The target is a predicted nucleic-acid-binding protein containing a Zn-ribbon, from Bordetella ansorpii.

Target sequence: MSYDKPMPLIDVWNRPFWEACREGRLIAQKCLQSGEVWFPPAPISPVSRTEQWEWVHLSGMGRVASWVVFHKGYFKGFSAELPYVVAQIDLQEGPSLLSNLIDVEASEITTGMPVEVVFQNAAEGMLIPCFKKRKDAA

Starting minibinder sequence: GVYDNILYFPDGRALELDVRQDKRTGDWEARLVFLYEENGRPREKPVYLRAKTNDELEAMIERSVDDFLQ

All structures and binding effects here are model predictions, not experimental findings.

## Trial 1: E58→N

Following E58→N in the binder's first helix, the complex is predicted to be more stable than with the starting design, our first baseline. The glutamate packs on target V69 and hydrogen-bonds to its backbone, whereas the shorter, neutral asparagine rests on V68. One turn along, binder E62 gains packing on target F70 and hydrogen bonds to H71 and the K72 backbone, so the benefit may come from a better-seated helix. N58 joins the baseline.

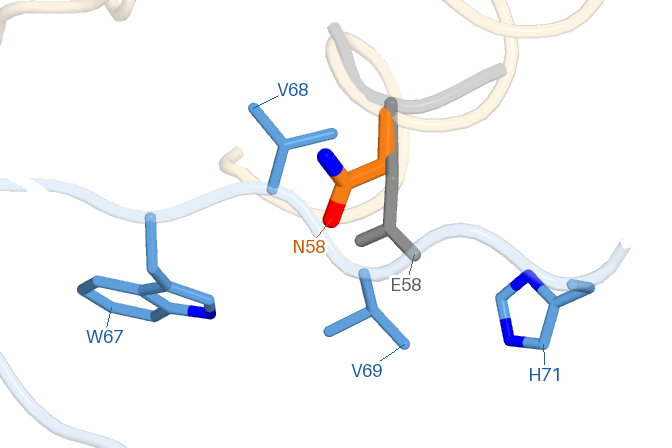
Binder E58→N beside target V68, V69 and H71, with the old side chain gray, the new one orange and target residues blue. Throughout, dashed lines are the polar contacts of just the one model drawn; the description keeps to bonds found in a majority of the models.

## Trial 2: L7→Y

With L7→Y in the binder's first strand, predicted binding goes down. Leucine sits against a hydrophobic cluster of target F70, F75 and V86. Tyrosine keeps the last two but loses F70, and binder V2 and Y3 also lose contacts. The larger, hydroxyl-bearing ring probably fits this cluster less well, and L7 stays.

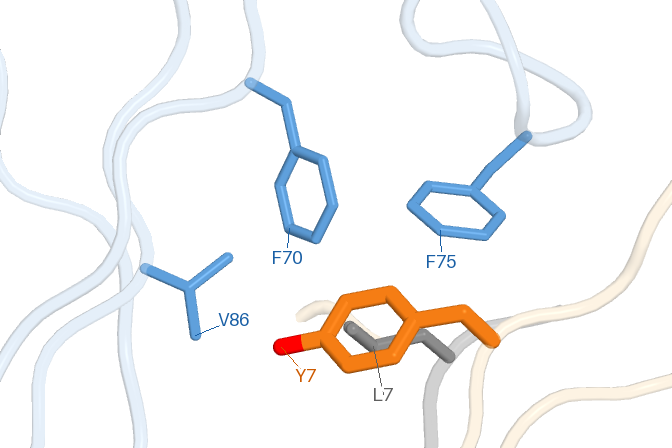
Binder L7→Y with target F70, F75 and V86.

## Trial 3: N58→Y

The substitution N58→Y is predicted to bind far more weakly than the baseline. Tyrosine touches both V68 and V69 of the target, but binder E62 loses its hydrogen bond to the K72 backbone. A bulky ring may prop the helix away from its preferred position, outweighing any added packing.

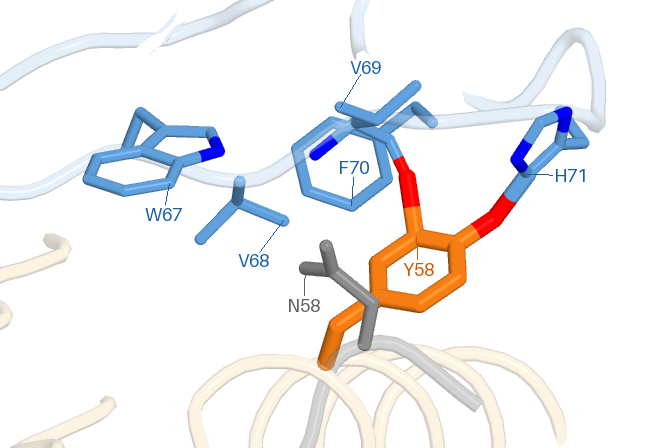
Binder N58→Y with target V68, V69 and H71.

## Trial 4: L7→S

Following L7→S, the modelled complex is much less stable. No reliable binding arrangement emerges, so serine's contacts cannot be described. A small polar side chain presumably cannot replace the nonpolar surface that leucine offers to target F70, F75 and V86.

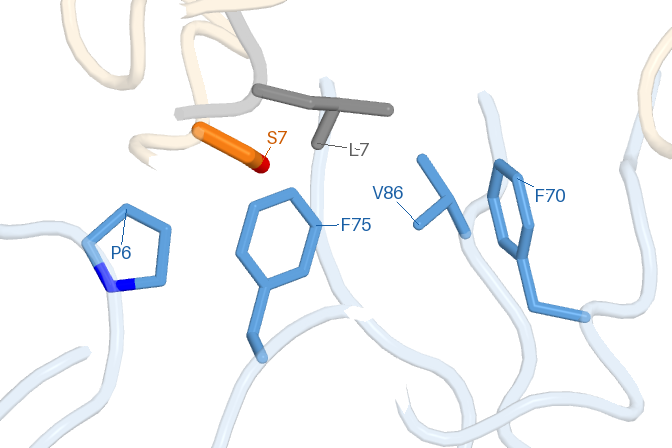
Binder L7→S with target F70, F75 and V86.

## Trial 5: P10→E

With P10→E in a binder loop, predicted binding goes up. Proline only grazes target Y74 and K76, while glutamate packs against K76; binder Y3 meanwhile loses target I128. An acid is a reasonable neighbour for lysine, but no salt bridge appears, and a longer side chain or a freer backbone could also explain the gain. E10 is carried forward.

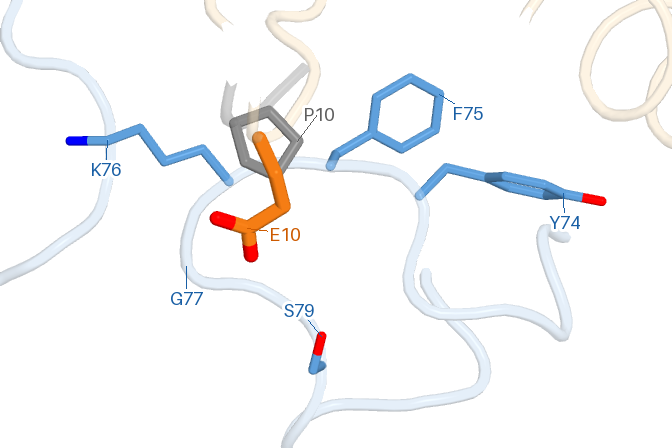
Binder P10→E with target Y74 and K76.

## Trial 6: L17→A

For L17→A in the binder's second strand, the prediction is a large drop from the baseline. Leucine packs on target F70, whereas alanine only brushes L98. Trimming the side chain to a methyl group likely leaves a hydrophobic gap, and binder Y3 regaining target I128 does not compensate.

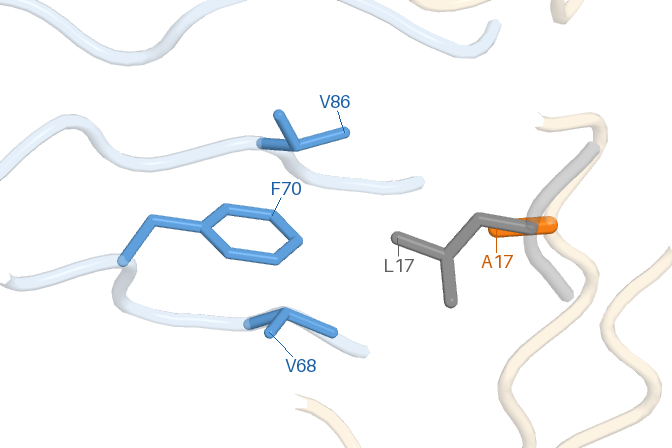
Binder L17→A with target V68, F70 and V86.

## Trial 7: W28→Y

Following W28→Y in the binder's third strand, the complex is predicted to be less stable. Tryptophan spans target S66 and W67; tyrosine keeps S66 and hydrogen-bonds to T111, but gives up W67. Binder V19 and N54 lose hydrogen bonds to S66 and W67 respectively, and binder L7 leaves target V86. The broader indole ring seems to support the contacts around it, and W28 remains.

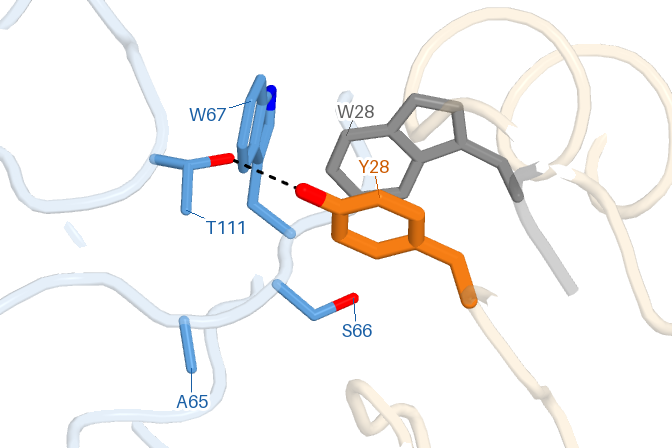
Binder W28→Y with target S66, W67 and T111.

## Trial 8: N54→D

With N54→D in the binder's first helix, predicted binding stays about level. Asparagine packs on target W67 and hydrogen-bonds to both its side chain and backbone. Aspartate, lacking a side-chain donor, hardly reaches it, and binder W28 loses W67 too. The contacts do not explain why this costs so little. The baseline keeps N54.

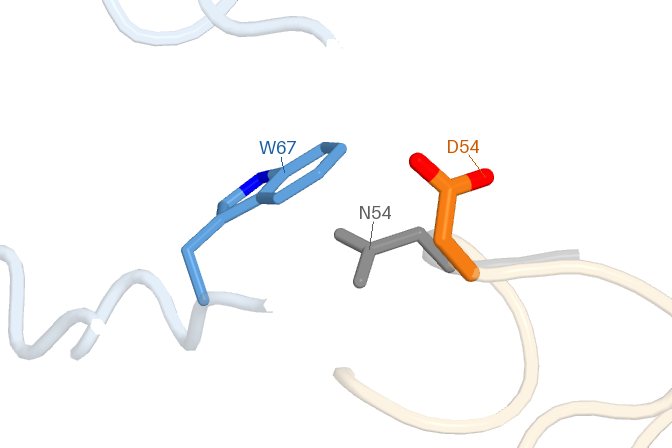
Binder N54→D with target W67.

## Trial 9: L69→F

The substitution L69→F, near the end of the binder's first helix, weakens predicted binding relative to the baseline. Leucine packs on target Y74, but phenylalanine finds no consistent partner, and binder L17 loses target F70. Binder residues 3 to 5 gain contacts without making up the loss. The rigid ring may be unable to settle where leucine does.

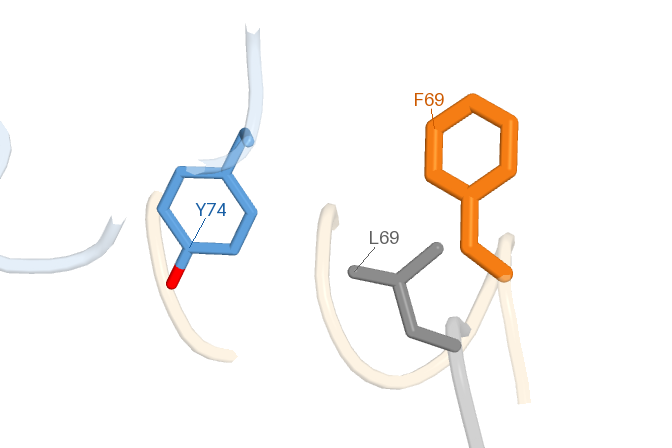
Binder L69→F with target Y74.

## Trial 10: N58→T

Following N58→T, the modelled complex is less stable. In the current baseline, asparagine packs on target V68 and also hydrogen-bonds to the V69 backbone, while threonine only packs on V69. Its shorter, β-branched side chain probably cannot place a polar group as well, so N58 stays.

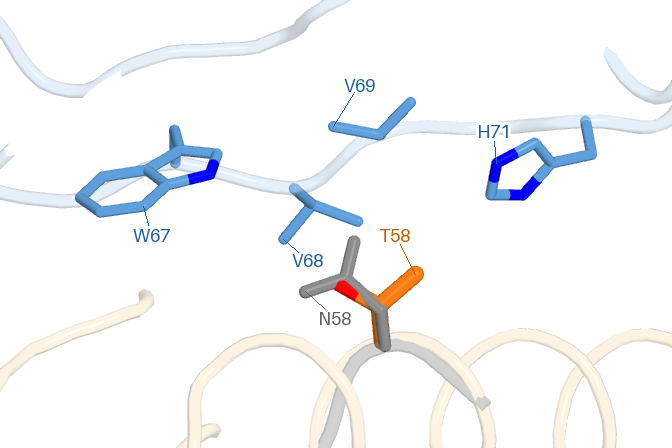
Binder N58→T with target V68 and V69.

## Trial 11: E10→M

With E10→M, predicted binding holds roughly steady. Methionine packs on target K76 as glutamate does, and its backbone hydrogen-bonds to that of target Y74. Since an uncharged side chain serves about as well, negative charge appears unnecessary here. E10 remains in the baseline.

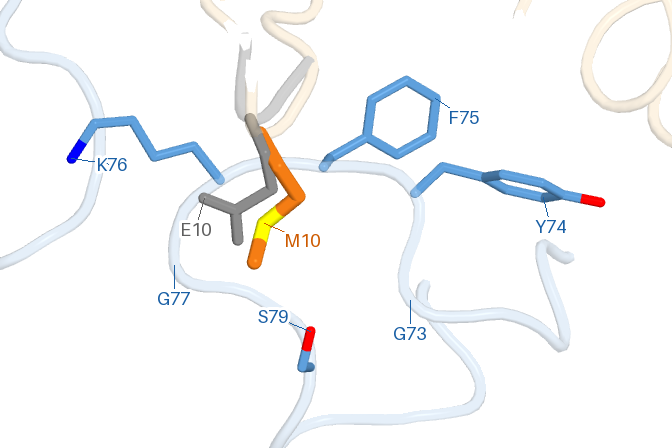
Binder E10→M with target Y74 and K76.

## Trial 12: L7→I

For L7→I, binding is predicted to fall below the baseline. Isoleucine keeps target F75 and V86 but trades F70 for L98. Binder L17 also loses F70, and binder Y8 loses target P6 and its backbone hydrogen bond to K76, though Y3 and D4 gain contacts. The two isomers are similarly hydrophobic, so the position of the branch probably matters.

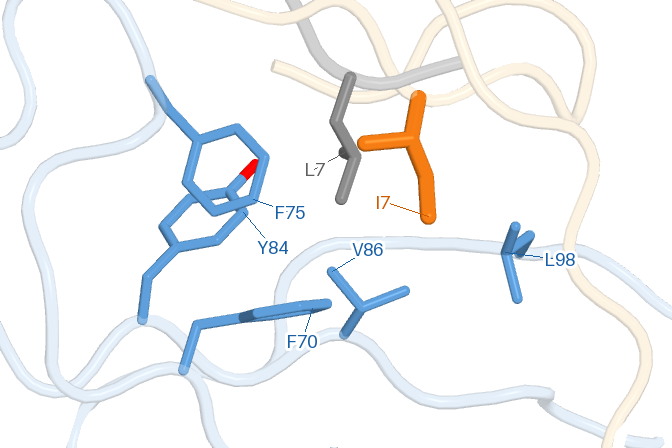
Binder L7→I with target F70, F75, V86 and L98.

## Trial 13: N54→H

Following N54→H, the complex is predicted to be more stable. Histidine preserves asparagine's packing and hydrogen bonds with target W67, and its ring may fit the indole better. Elsewhere, binder G1, Y3 and D4 gain target K76, I128 and N14 respectively, while binder L7 and L17 lose F70 and W28 loses S66. These mixed shifts leave the cause uncertain. H54 enters the baseline.

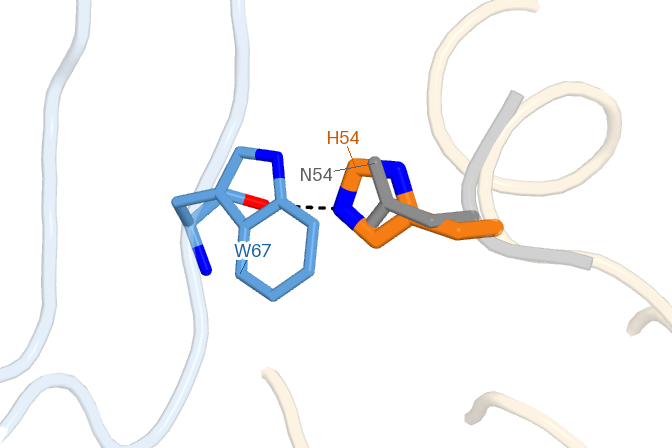
Binder N54→H with target W67.

## Trial 14: D66→W

With D66→W in the binder's first helix, predicted binding barely moves. Aspartate forms a salt bridge with target K72 and both packs on and hydrogen-bonds to Y74; tryptophan merely skims them. Binder L7, L17 and W28 recover their lost packing, while G1 and D4 lose contacts. Either these shifts offset the loss or the salt bridge contributes little. D66 is retained.

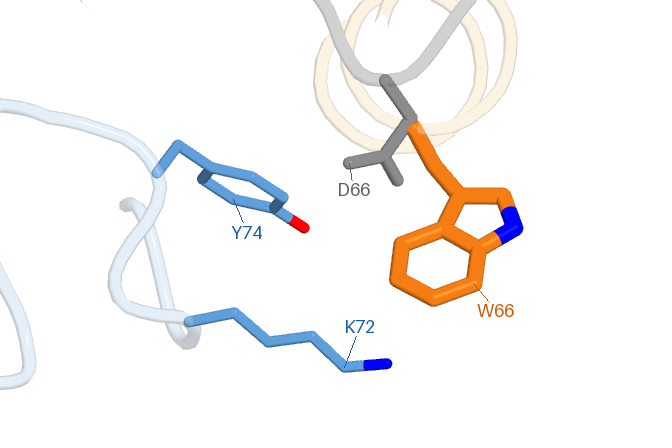
Binder D66→W with target K72 and Y74.

## Trial 15: E10→K

The substitution E10→K lowers predicted binding relative to the baseline. Lysine leaves target K76, instead packing on F75 and hydrogen-bonding to the G73 backbone. Binder G1, Y3 and D4 lose contacts as well. Repulsion between the two lysines is a plausible cause.

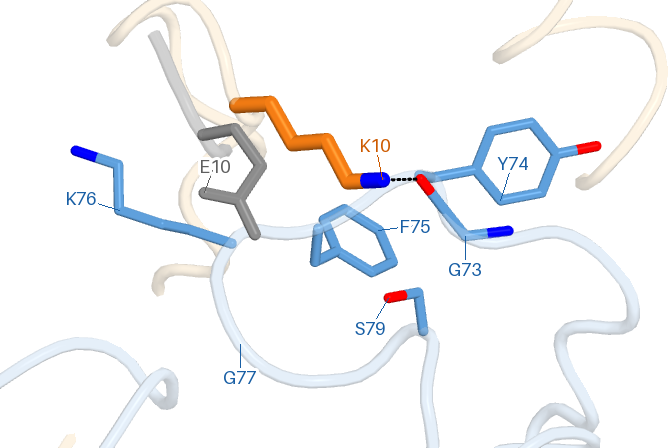
Binder E10→K with target G73, F75 and K76.

## Trial 16: E10→Q

Following E10→Q, the modelled complex is about equally stable. Glutamine also trades target K76 for F75, and hydrogen-bonds to S79 and the backbones of G73 and Y74. Binder L7, L17 and W28 regain packing, while G1 and D4 lose contacts. Leaving K76 is thus tolerable, which suggests that lysine's positive charge is its liability. E10 stays.

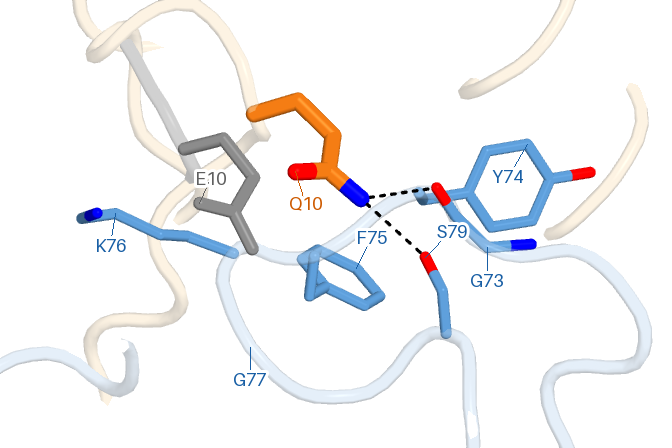
Binder E10→Q with target G73, Y74, F75 and S79.

## The final design

The best design comes from trial 13. It carries P10→E, N54→H and E58→N, and is predicted to bind far better than the start, with a confidently modelled interface.

Final sequence: GVYDNILYFEDGRALELDVRQDKRTGDWEARLVFLYEENGRPREKPVYLRAKTHDELNAMIERSVDDFLQ

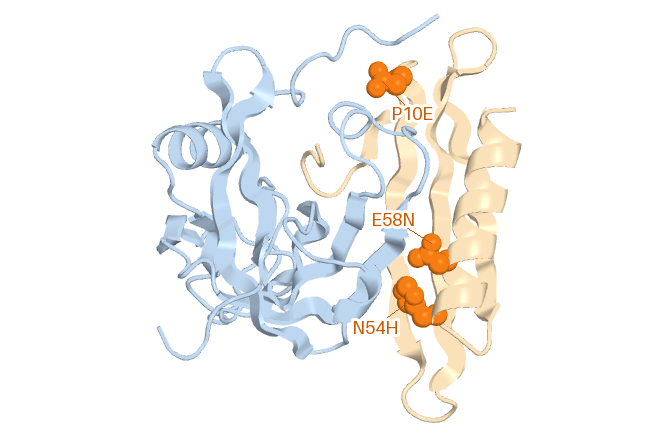
The final complex, with the target pale blue, the binder pale orange and the side chains that differ from the start as orange spheres.

## What the target wants

The predictions favor well-fitted hydrophobic side chains around target F70, F75 and V86. Binder position 7 does best with leucine, ahead of tyrosine, isoleucine and especially serine. Position 17 strongly prefers leucine to alanine, even though its F70 contact is absent from the final model. Binder F9, L15 and I61 also cover this region, but are untested.

Along target W67 to V69, the predictions favor tryptophan at binder position 28, histidine at 54 and asparagine at 58. That last position appears to need a compact polar side chain that reaches the target backbone: glutamate and threonine do less well, and tyrosine much less.

Near target K72 to K76, leucine at binder position 69 is preferred to phenylalanine, while position 66 tolerates losing its salt bridge. Position 10 accepts glutamate, methionine or glutamine, with proline and lysine best avoided. Throughout, the predictions favor fit over added bulk or extra contacts.